Fitting a nanobody to Csm2

The surface of Csm2 that this nanobody covers is mostly helical. It draws on helices from the beginning, middle and end of the chain, along with a little loop, and mixes charged side chains with aromatic and other oily ones. The target, Csm2, is a CRISPR system Cms protein from Bacillota, and the sequence here may be just one domain of it. Every structure and binding outcome below comes from computation, with nothing measured in a lab.

The target sequence: MKKCVEKAEAVITSLQKNRIKGITTNKLRNLLSLTNFLFDMSRQEGDVLSEEMQERVAYTRMRFAYEAGRDQEVKEFIEKAELMTVMKAIGNSKSRLEQFCRYMESLVGFHKFYFESEGR

The starting nanobody: QVQLVESGGGSVQPGESLRLSCQASGRTSDVFAMAWYRQAPGKQRELVARIGITGNTKYGDSAWGRFTISRDNTRNTVYLQMTSLNVEDTAVYYCNGFNVFAGRGGGPDEYWGRGTQVTVSS

The predicted pose of the binder on its target:
């Protein structure tokens, strides 16, 4: 848990250091909403995800690929945060799914913290 | 849930230093990025400094070079070391905590302290 939060902060601060405006927090929240639903559905699973749940994870990964294909800013962020690779690594592990969902939440939170708080 | 309490404010002469502290209490197991803001009478609240979970910092224009933000996670405390103070630094200083996981919870994204007064006068 702590390691995924630290990685998320590193990804976001890397964007800030390069002064890349890039993806908006609202677009990140849209991606997070896919993982929130997936995380909530996984709560009924044991430590090894059912085949049905693994298919839902694969579908979510395809949805990320679709969003990357239609929006260059989303594509660049997905690549920078390595989201396709991280999702593939979930396999049948509920623990890795939960860590991925926390990673996504942290990416959104740190993006808001570092990019949206400047005008306060 | 989480309460933020500032301390260390007071009156000083130009050129002097102060160290502000902000201690978090309550459900502090949440993951917080922390910041100091200030507001002078008749002015908008402005960012002074912020610090992330890994210690990454950013400073507002008015603070750059003179102020240092730091944190002690074992005490759940964030500090603002202010040096070379001048009359324009007179303001109420607020601690701000930002919960990076609030998107899943029902709690607020941010917590604010009540503020501590800093007055710089000759």
């Amino acid at each position: 848990m702590k390691k995924c939060v630290e990685k998320a902060e590193a990804v976001i601060t890397s964007l800030q250091k390069n002064r890349i405006k890039g993806i908006t927090t609202n677009k990140l929240r849209n991606l997070l909403s896919l993982t929130n639903f997936l995380f909530d559905m996984s709560r009924q699973e044991g430590d090894v995800l059912s085949e049905e749940m693994q298919e839902r994870v694969a579908y979510t990964r395809m949805r990320f690929a679709y969003e990357a294909g239609r929006d260059q800013e989303v594509k660049e962020f997905i690549e920078k945060a390595e989201l396709m690779t991280v999702m593939k690594a979930i396999g049948n592990s509920k623990s890795r799914l939960e860590q991925f969902c926390r990673y996504m939440e942290s990416l959104v939170g740190f993006h808001k913290f570092y990019f949206e708080s400047e005008g306060r | 849930q989480v309460q933020l309490v500032e301390s260390g404010g007071g009156s000083v002469q130009p050129g002097e230093s102060l160290r502000l502290s902000c201690q978090a209490s309550g459900r502090t197991s949440d993951v917080f990025a922390m910041a100091w803001y200030r507001q002078a009478p008749g002015k908008q609240r402005e960012l002074v400094a912020r610090i992330g979970i890994t210690g990454n910092t950013k400073y507002g224009d008015s603070a750059w070079g003179r102020f240092t933000i730091s944190r002690d996670n074992t005490r759940n405390t964030v500090y603002l070391q202010m040096t070379s103070l001048n009359v324009e630094d007179t303001a109420v200083y607020y601690c701000n905590g930002f919960n990076v996981f609030a998107g899943r919870g029902g709690g607020p994204d941010e917590y604010w302290g009540r503020g501590t007064q800093v007055t710089v006068s000759s």

Residues are numbered straight along each chain, without any antibody numbering scheme. Each design changes the best design so far and is compared with it.

The starting binder has no reliably modelled position on the target, so its contacts are unknown. Does R to P at position 104, in its CDR3 loop, make a weaker or stronger partner? Weaker, the prediction says. The placement stays uncertain, so no contact explains the drop, and the change is discarded.

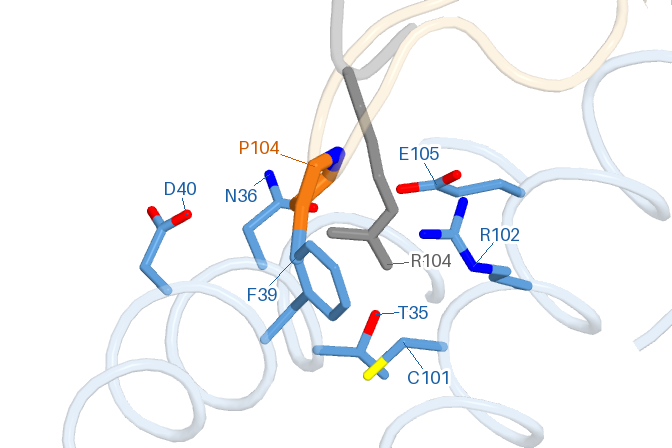
R to P at binder position 104 near target N36, F39 and E105, with the old side chain gray, the new one orange and target residues blue. Each close-up shows one of several predicted models, with close polar atoms joined by dashes; the text follows the consensus of the predictions, so the two can differ.

Does R to T at position 104, replacing the same arginine with a short polar side chain, damage binding? It does; predicted binding suffers. Again there is no trustworthy complex to inspect, and the arginine stays.

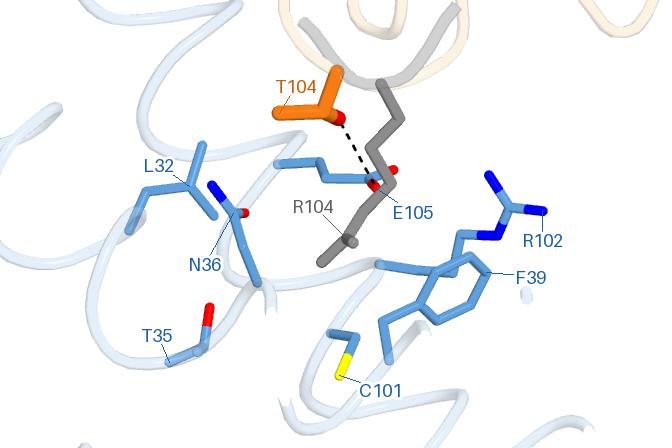
R to T at binder position 104, with target L32, F39 and E105.

With T to S at position 54, in CDR2, does the binder hold on as well as before? No, it is predicted to hold on less well. Serine is threonine without a methyl group, but with neither version placed reliably, we cannot tell what that methyl does.

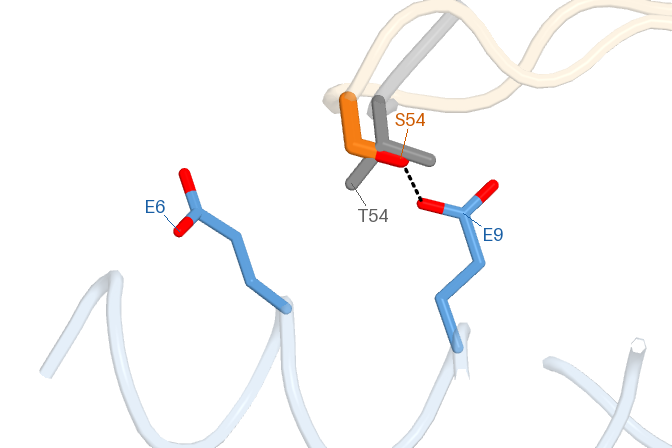
T to S at binder position 54, with target E6 and E9.

Does F to Y at position 101, adding a hydroxyl to a CDR3 ring, give a weaker or stronger partner? Apparently neither, as modelled. The binder's position is still unresolved, and the phenylalanine is kept.

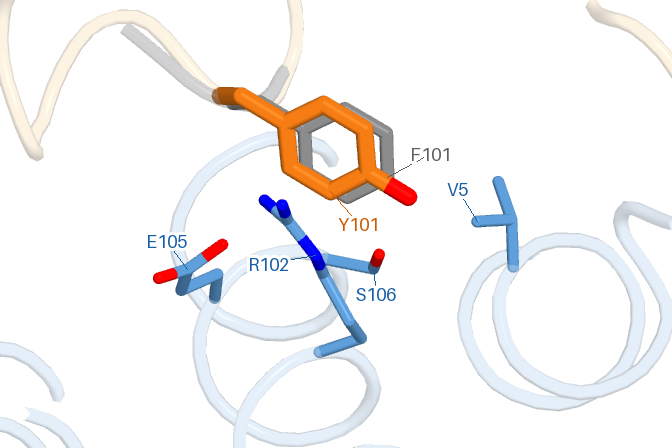
F to Y at binder position 101, with target V5, R102 and E105.

Do T to P at position 54 and F to I at position 98, made together in CDR2 and CDR3, damage binding? They do; the computed binding suffers. With two changes and no dependable structure, the blame cannot be assigned, and both are dropped.

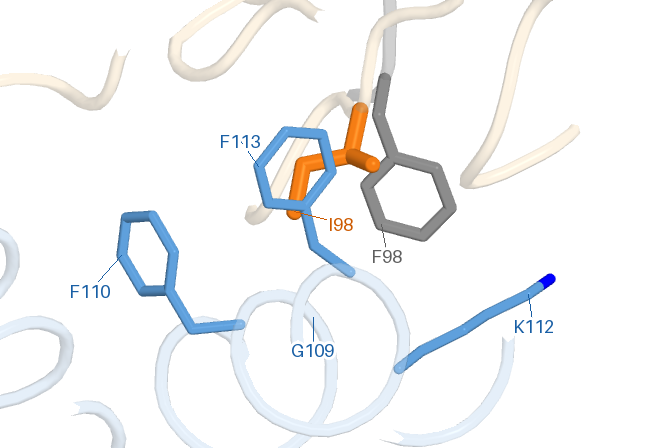
F to I at binder position 98, with target G109, K112 and F113.

What about F to G at position 98 alone, removing that side chain entirely: does the binder hold on as well? No, its predicted grip is weaker. The ring may be useful, though the model is too uncertain to show why.

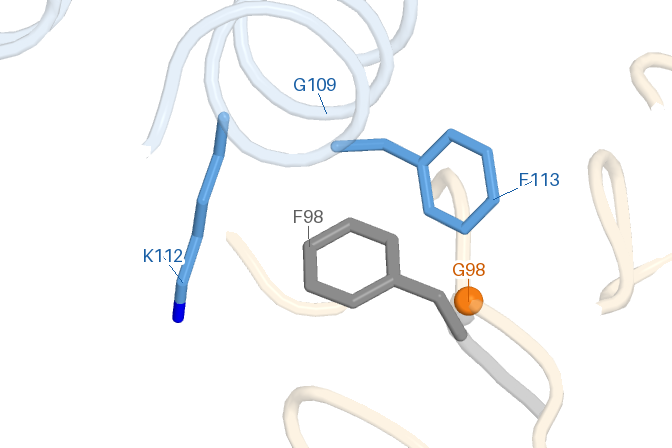
F to G at binder position 98, with target G109, K112 and F113.

Does I to Y at position 53, at a CDR2 site with no known contacts, make a weaker or stronger partner? Far stronger, the prediction says, and for the first time the binder settles into a credible position. Its Y53 rests against target E6 and F110 and makes a backbone hydrogen bond with target E9. A broad ring probably fills this spot better than a branched isoleucine, helping to anchor the loop. This becomes the best design so far.

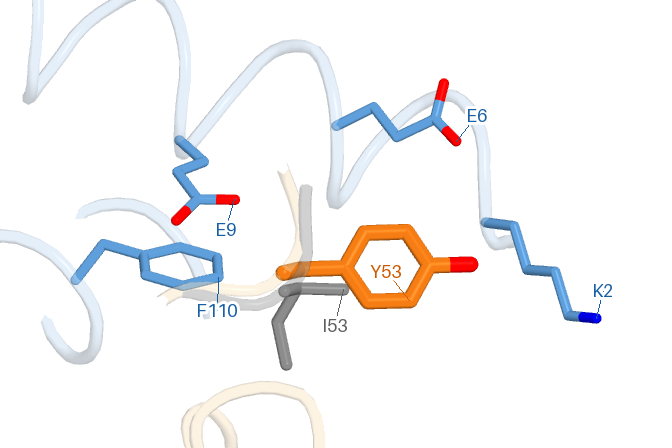
I to Y at binder position 53, with target E6, E9 and F110.

In that complex, binder R104 lies against target L32, F39 and E105, hydrogen bonds to T35 and N36, and forms a salt bridge with E105. Does R to S at position 104 damage binding? It does; predicted binding suffers badly. Serine touches and hydrogen bonds to target E105 alone, and a new contact between binder F101 and that glutamate does not compensate. Serine seems too short to reach the helix carrying target L32 through F39.

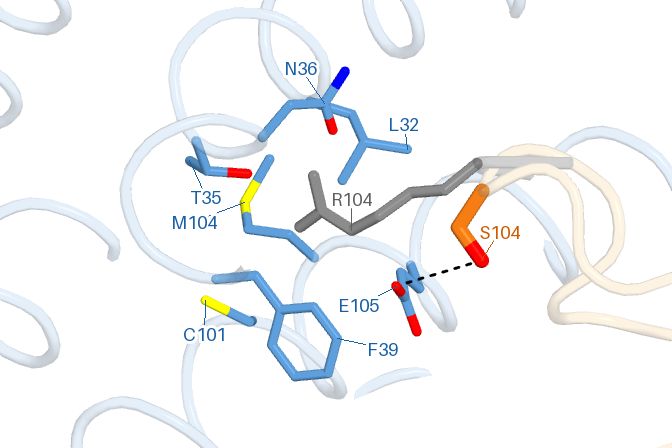
R to S at binder position 104, with target L32, T35, N36, F39 and E105.

Binder T54 sits against target E6 and E9, hydrogen bonding to E9 through both backbone and side chain. After T to H at position 54, does the binder hold on as well? No, it is expected to hold on far less well, and its placement becomes uncertain again. A rigid ring may fit poorly beside the glutamates, but no reliable contacts remain to check that idea.

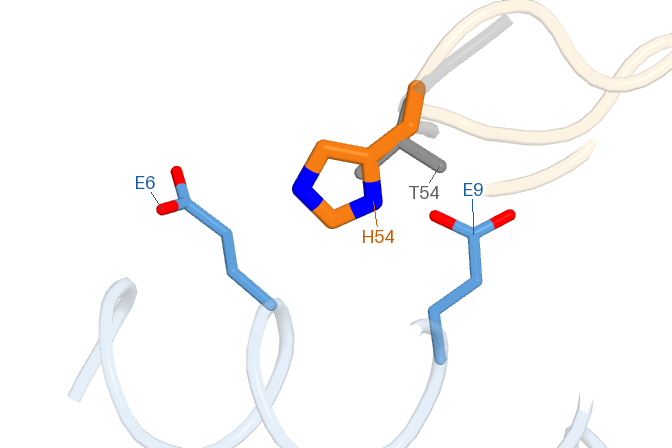
T to H at binder position 54, with target E6 and E9.

Does T to R at position 54, putting a positive charge by those same glutamates, give a weaker or stronger partner? Apparently neither, by the prediction. Arginine keeps the backbone bond and the contacts with target E6 and E9, and reaches A10. It loses threonine's side-chain bond and forms no salt bridge, while binder R50 loses a hydrogen bond to target S117. Gains and losses seem to cancel, and size alone cannot explain the histidine result. Threonine stays.

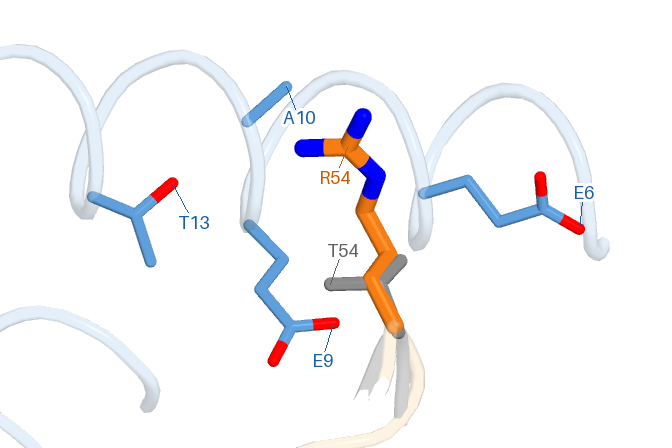
T to R at binder position 54, with target E6, E9 and A10.

Does R to Y at position 104, replacing the arginine that spans from target E105 to L32, T35, N36 and F39, damage binding? It doesn't; predicted binding improves. Tyrosine keeps the contacts with target L32, F39 and E105 and the hydrogen bond to T35, adding a contact with C101 and a backbone bond to E105. Binder F101 also meets target M1 and E105. The salt bridge and the N36 bond are gone, so the site seems to need reach and a polar tip more than charge. Y104 is carried forward.

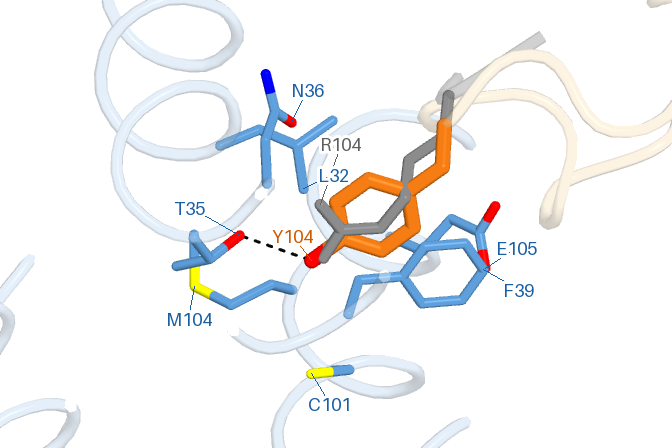
R to Y at binder position 104, with target L32, T35, F39, C101 and E105.

That tyrosine combines a ring against the target's oily side chains with a hydrogen bond to T35. With Y to L at position 104, does the binder hold on as well? No, its modelled hold is far weaker. Leucine touches target F39, R102 and E105 but loses L32, C101 and the hydrogen bonds. New contacts from binder R50 to the target's Y114 backbone and from binder N56 to target T13 do not rescue it. Oiliness alone is apparently not enough here.

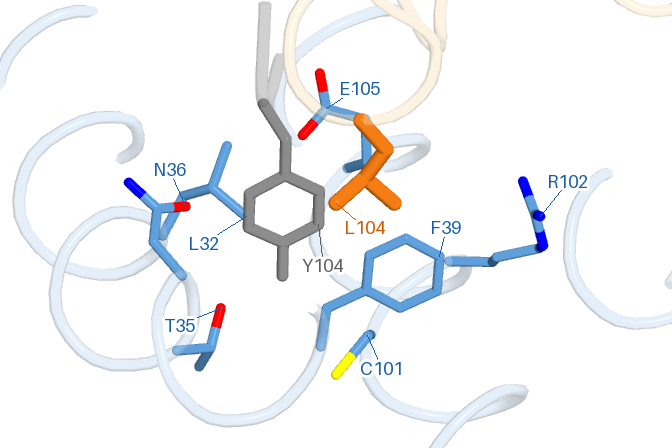
Y to L at binder position 104, with target L32, T35, F39 and E105.

In CDR1, binder F32 leans on target V5. Does F to H at position 32 make a weaker or stronger partner? Stronger, the prediction says, although histidine only grazes V5. Elsewhere, binder N56 trades its packing against target Y114 for a hydrogen bond, binder Y104 gains contact with target N36, and binder T54 stops pressing on target E9. The local contacts do not explain the gain, which may reflect a small shift in how the loops sit. H32 joins the best design so far.

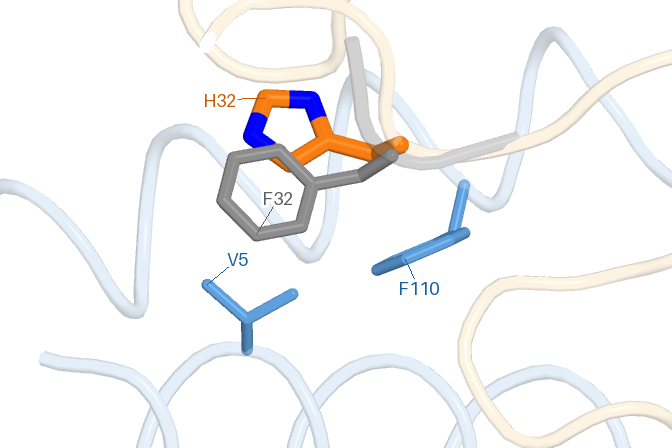
F to H at binder position 32, with target V5 and F110.

Does N to V at position 56, replacing the CDR2 residue that now hydrogen bonds to target Y114, damage binding? It doesn't; predicted binding is stable. Valine just brushes target T13 and Y114, while binder T54 settles back against target E9 and binder A102 gains a backbone bond to target E105. The asparagine's bond appears dispensable or easily offset, but with no clear gain, the change is not kept.

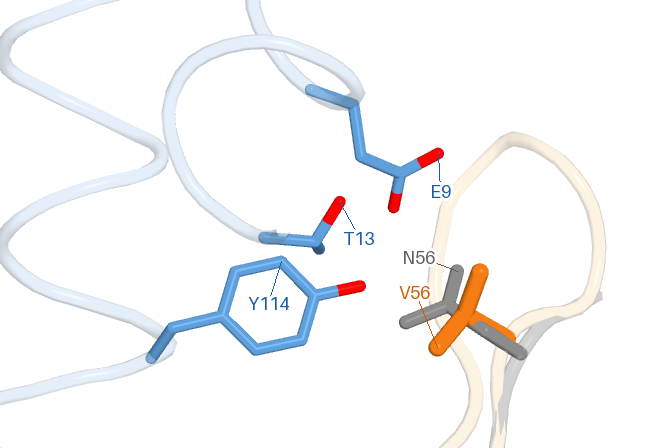
N to V at binder position 56, with target T13 and Y114.

Binder F98 can now be seen lying over target G109, K112 and F113. With F to G at position 98 in this setting, does the binder hold on as well? No, its predicted hold is far weaker, and it can no longer be placed with confidence. Target G109 has no side chain, leaving a shallow spot on the helix that the ring probably fills. A glycine on the binder would leave it empty and could also loosen CDR3.

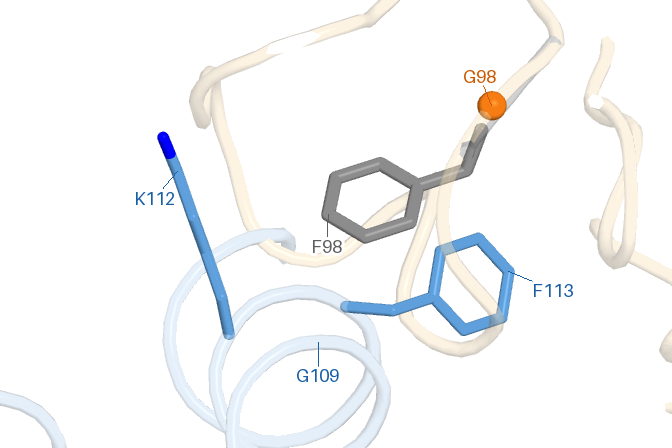
F to G at binder position 98, laid onto the earlier design's pose, with target G109, K112 and F113.

Binder Y104 currently touches target L32, N36, F39, C101 and E105, with hydrogen bonds to T35 and E105. Does Y to P at position 104 give a weaker or stronger partner? Much weaker, as computed. Proline makes no lasting contact, and neighbouring binder G103 loses its backbone bond to target E105. Proline lacks both the reach and a backbone NH, and it probably bends the loop unfavorably too.

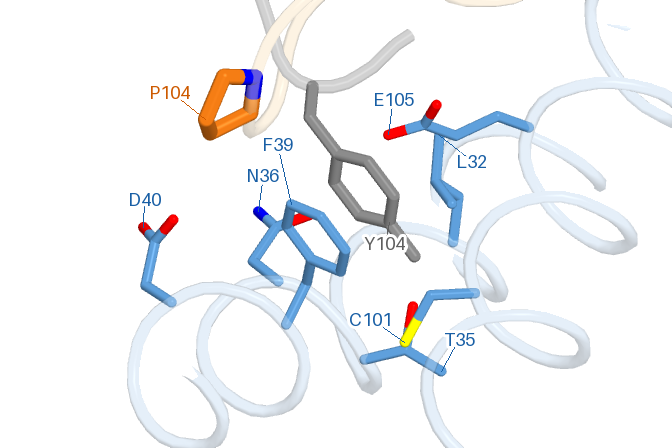
Y to P at binder position 104, with target L32, T35, F39 and E105.

In CDR3, binder A102 only skims target E105, while G103 bonds to it through the backbone. Do A to M at position 102 and G to D at position 103 damage binding? They do; predicted binding suffers. The methionine lies against target K112, and the aspartate touches target L32 and forms a salt bridge with R29. However, neither engages E105, and binder N56 loses its bond to target Y114. The small residues may let the loop hug the helix, though neither change can be blamed individually.

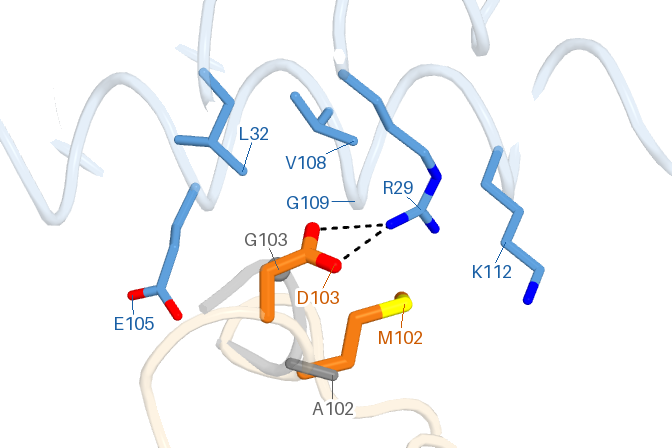
A to M at binder position 102 and G to D at 103, with target R29, L32, E105 and K112.

Binder N56 hydrogen bonds to target Y114, while N96, at the base of CDR3, has no consistent contact. With N to V at position 56 and N to Y at position 96, does the binder hold on as well? Yes, and even better, the prediction says. Y96 rests against target F113 and R120 and hydrogen bonds to R120. V56 makes only glancing contact with target Y114, and binder T54 again presses on target E9. Since the valine alone made little difference, the tyrosine probably supplies the gain by reaching surface that asparagine could not. Both changes are kept.

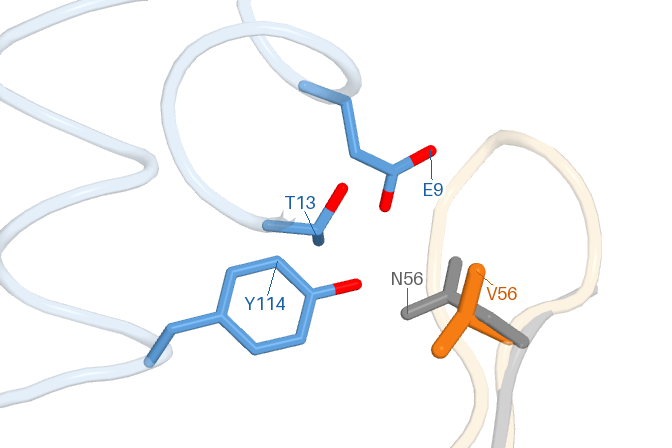
N to V at binder position 56, with target E9, T13 and Y114.

This design is the best overall, with a confidently modelled interface and far better predicted binding than the start. It carries F to H at position 32, I to Y at 53, N to V at 56, N to Y at 96 and R to Y at 104.

The final nanobody: QVQLVESGGGSVQPGESLRLSCQASGRTSDVHAMAWYRQAPGKQRELVARIGYTGVTKYGDSAWGRFTISRDNTRNTVYLQMTSLNVEDTAVYYCYGFNVFAGYGGGPDEYWGRGTQVTVSS

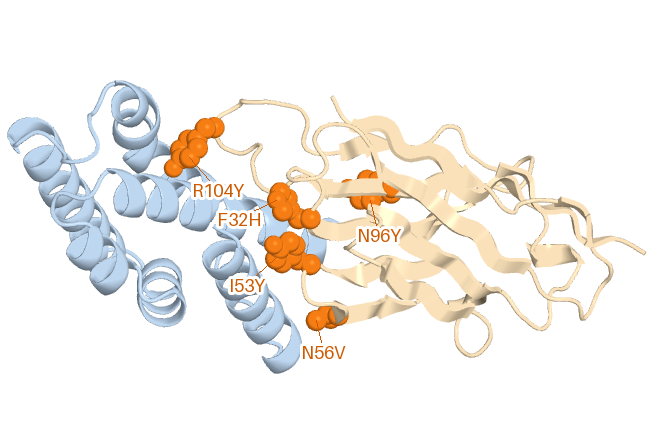
The whole final complex, with the target pale blue, the binder pale orange and side chains that differ from the start as orange spheres.

For this target, the predictions favor aromatic side chains at several anchor points. Binder Y53 covers target K2, V5, E6 and F110, with T54 beside it bonding to target E9. Binder F98 lies over target G109, K112 and F113, and Y96 extends that patch to R120. Position 104 wants a long side chain with a polar tip, preferably tyrosine, to span target L32, F39 and E105 and bond to T35.

Around these anchors, binder V100 and F101 lie along the helix carrying target E105, and binder A33 and R50 meet target F113. Binder D109 and E110 form salt bridges with target K112 and R120, and framework residues Y37 and W112 also contact that arginine. These roles rest mostly on the final model alone. Binder position 56 tolerates asparagine or valine, and position 32 prefers histidine to phenylalanine.

The predictions argue against short, purely oily or proline side chains at binder position 104, against glycine at 98, and against histidine or serine at 54. They also favor keeping the small A102 and G103 pair. Charge matching alone is a poor guide: a design that gained a salt bridge fared worse, while one that traded a salt bridge for a well-placed tyrosine fared better.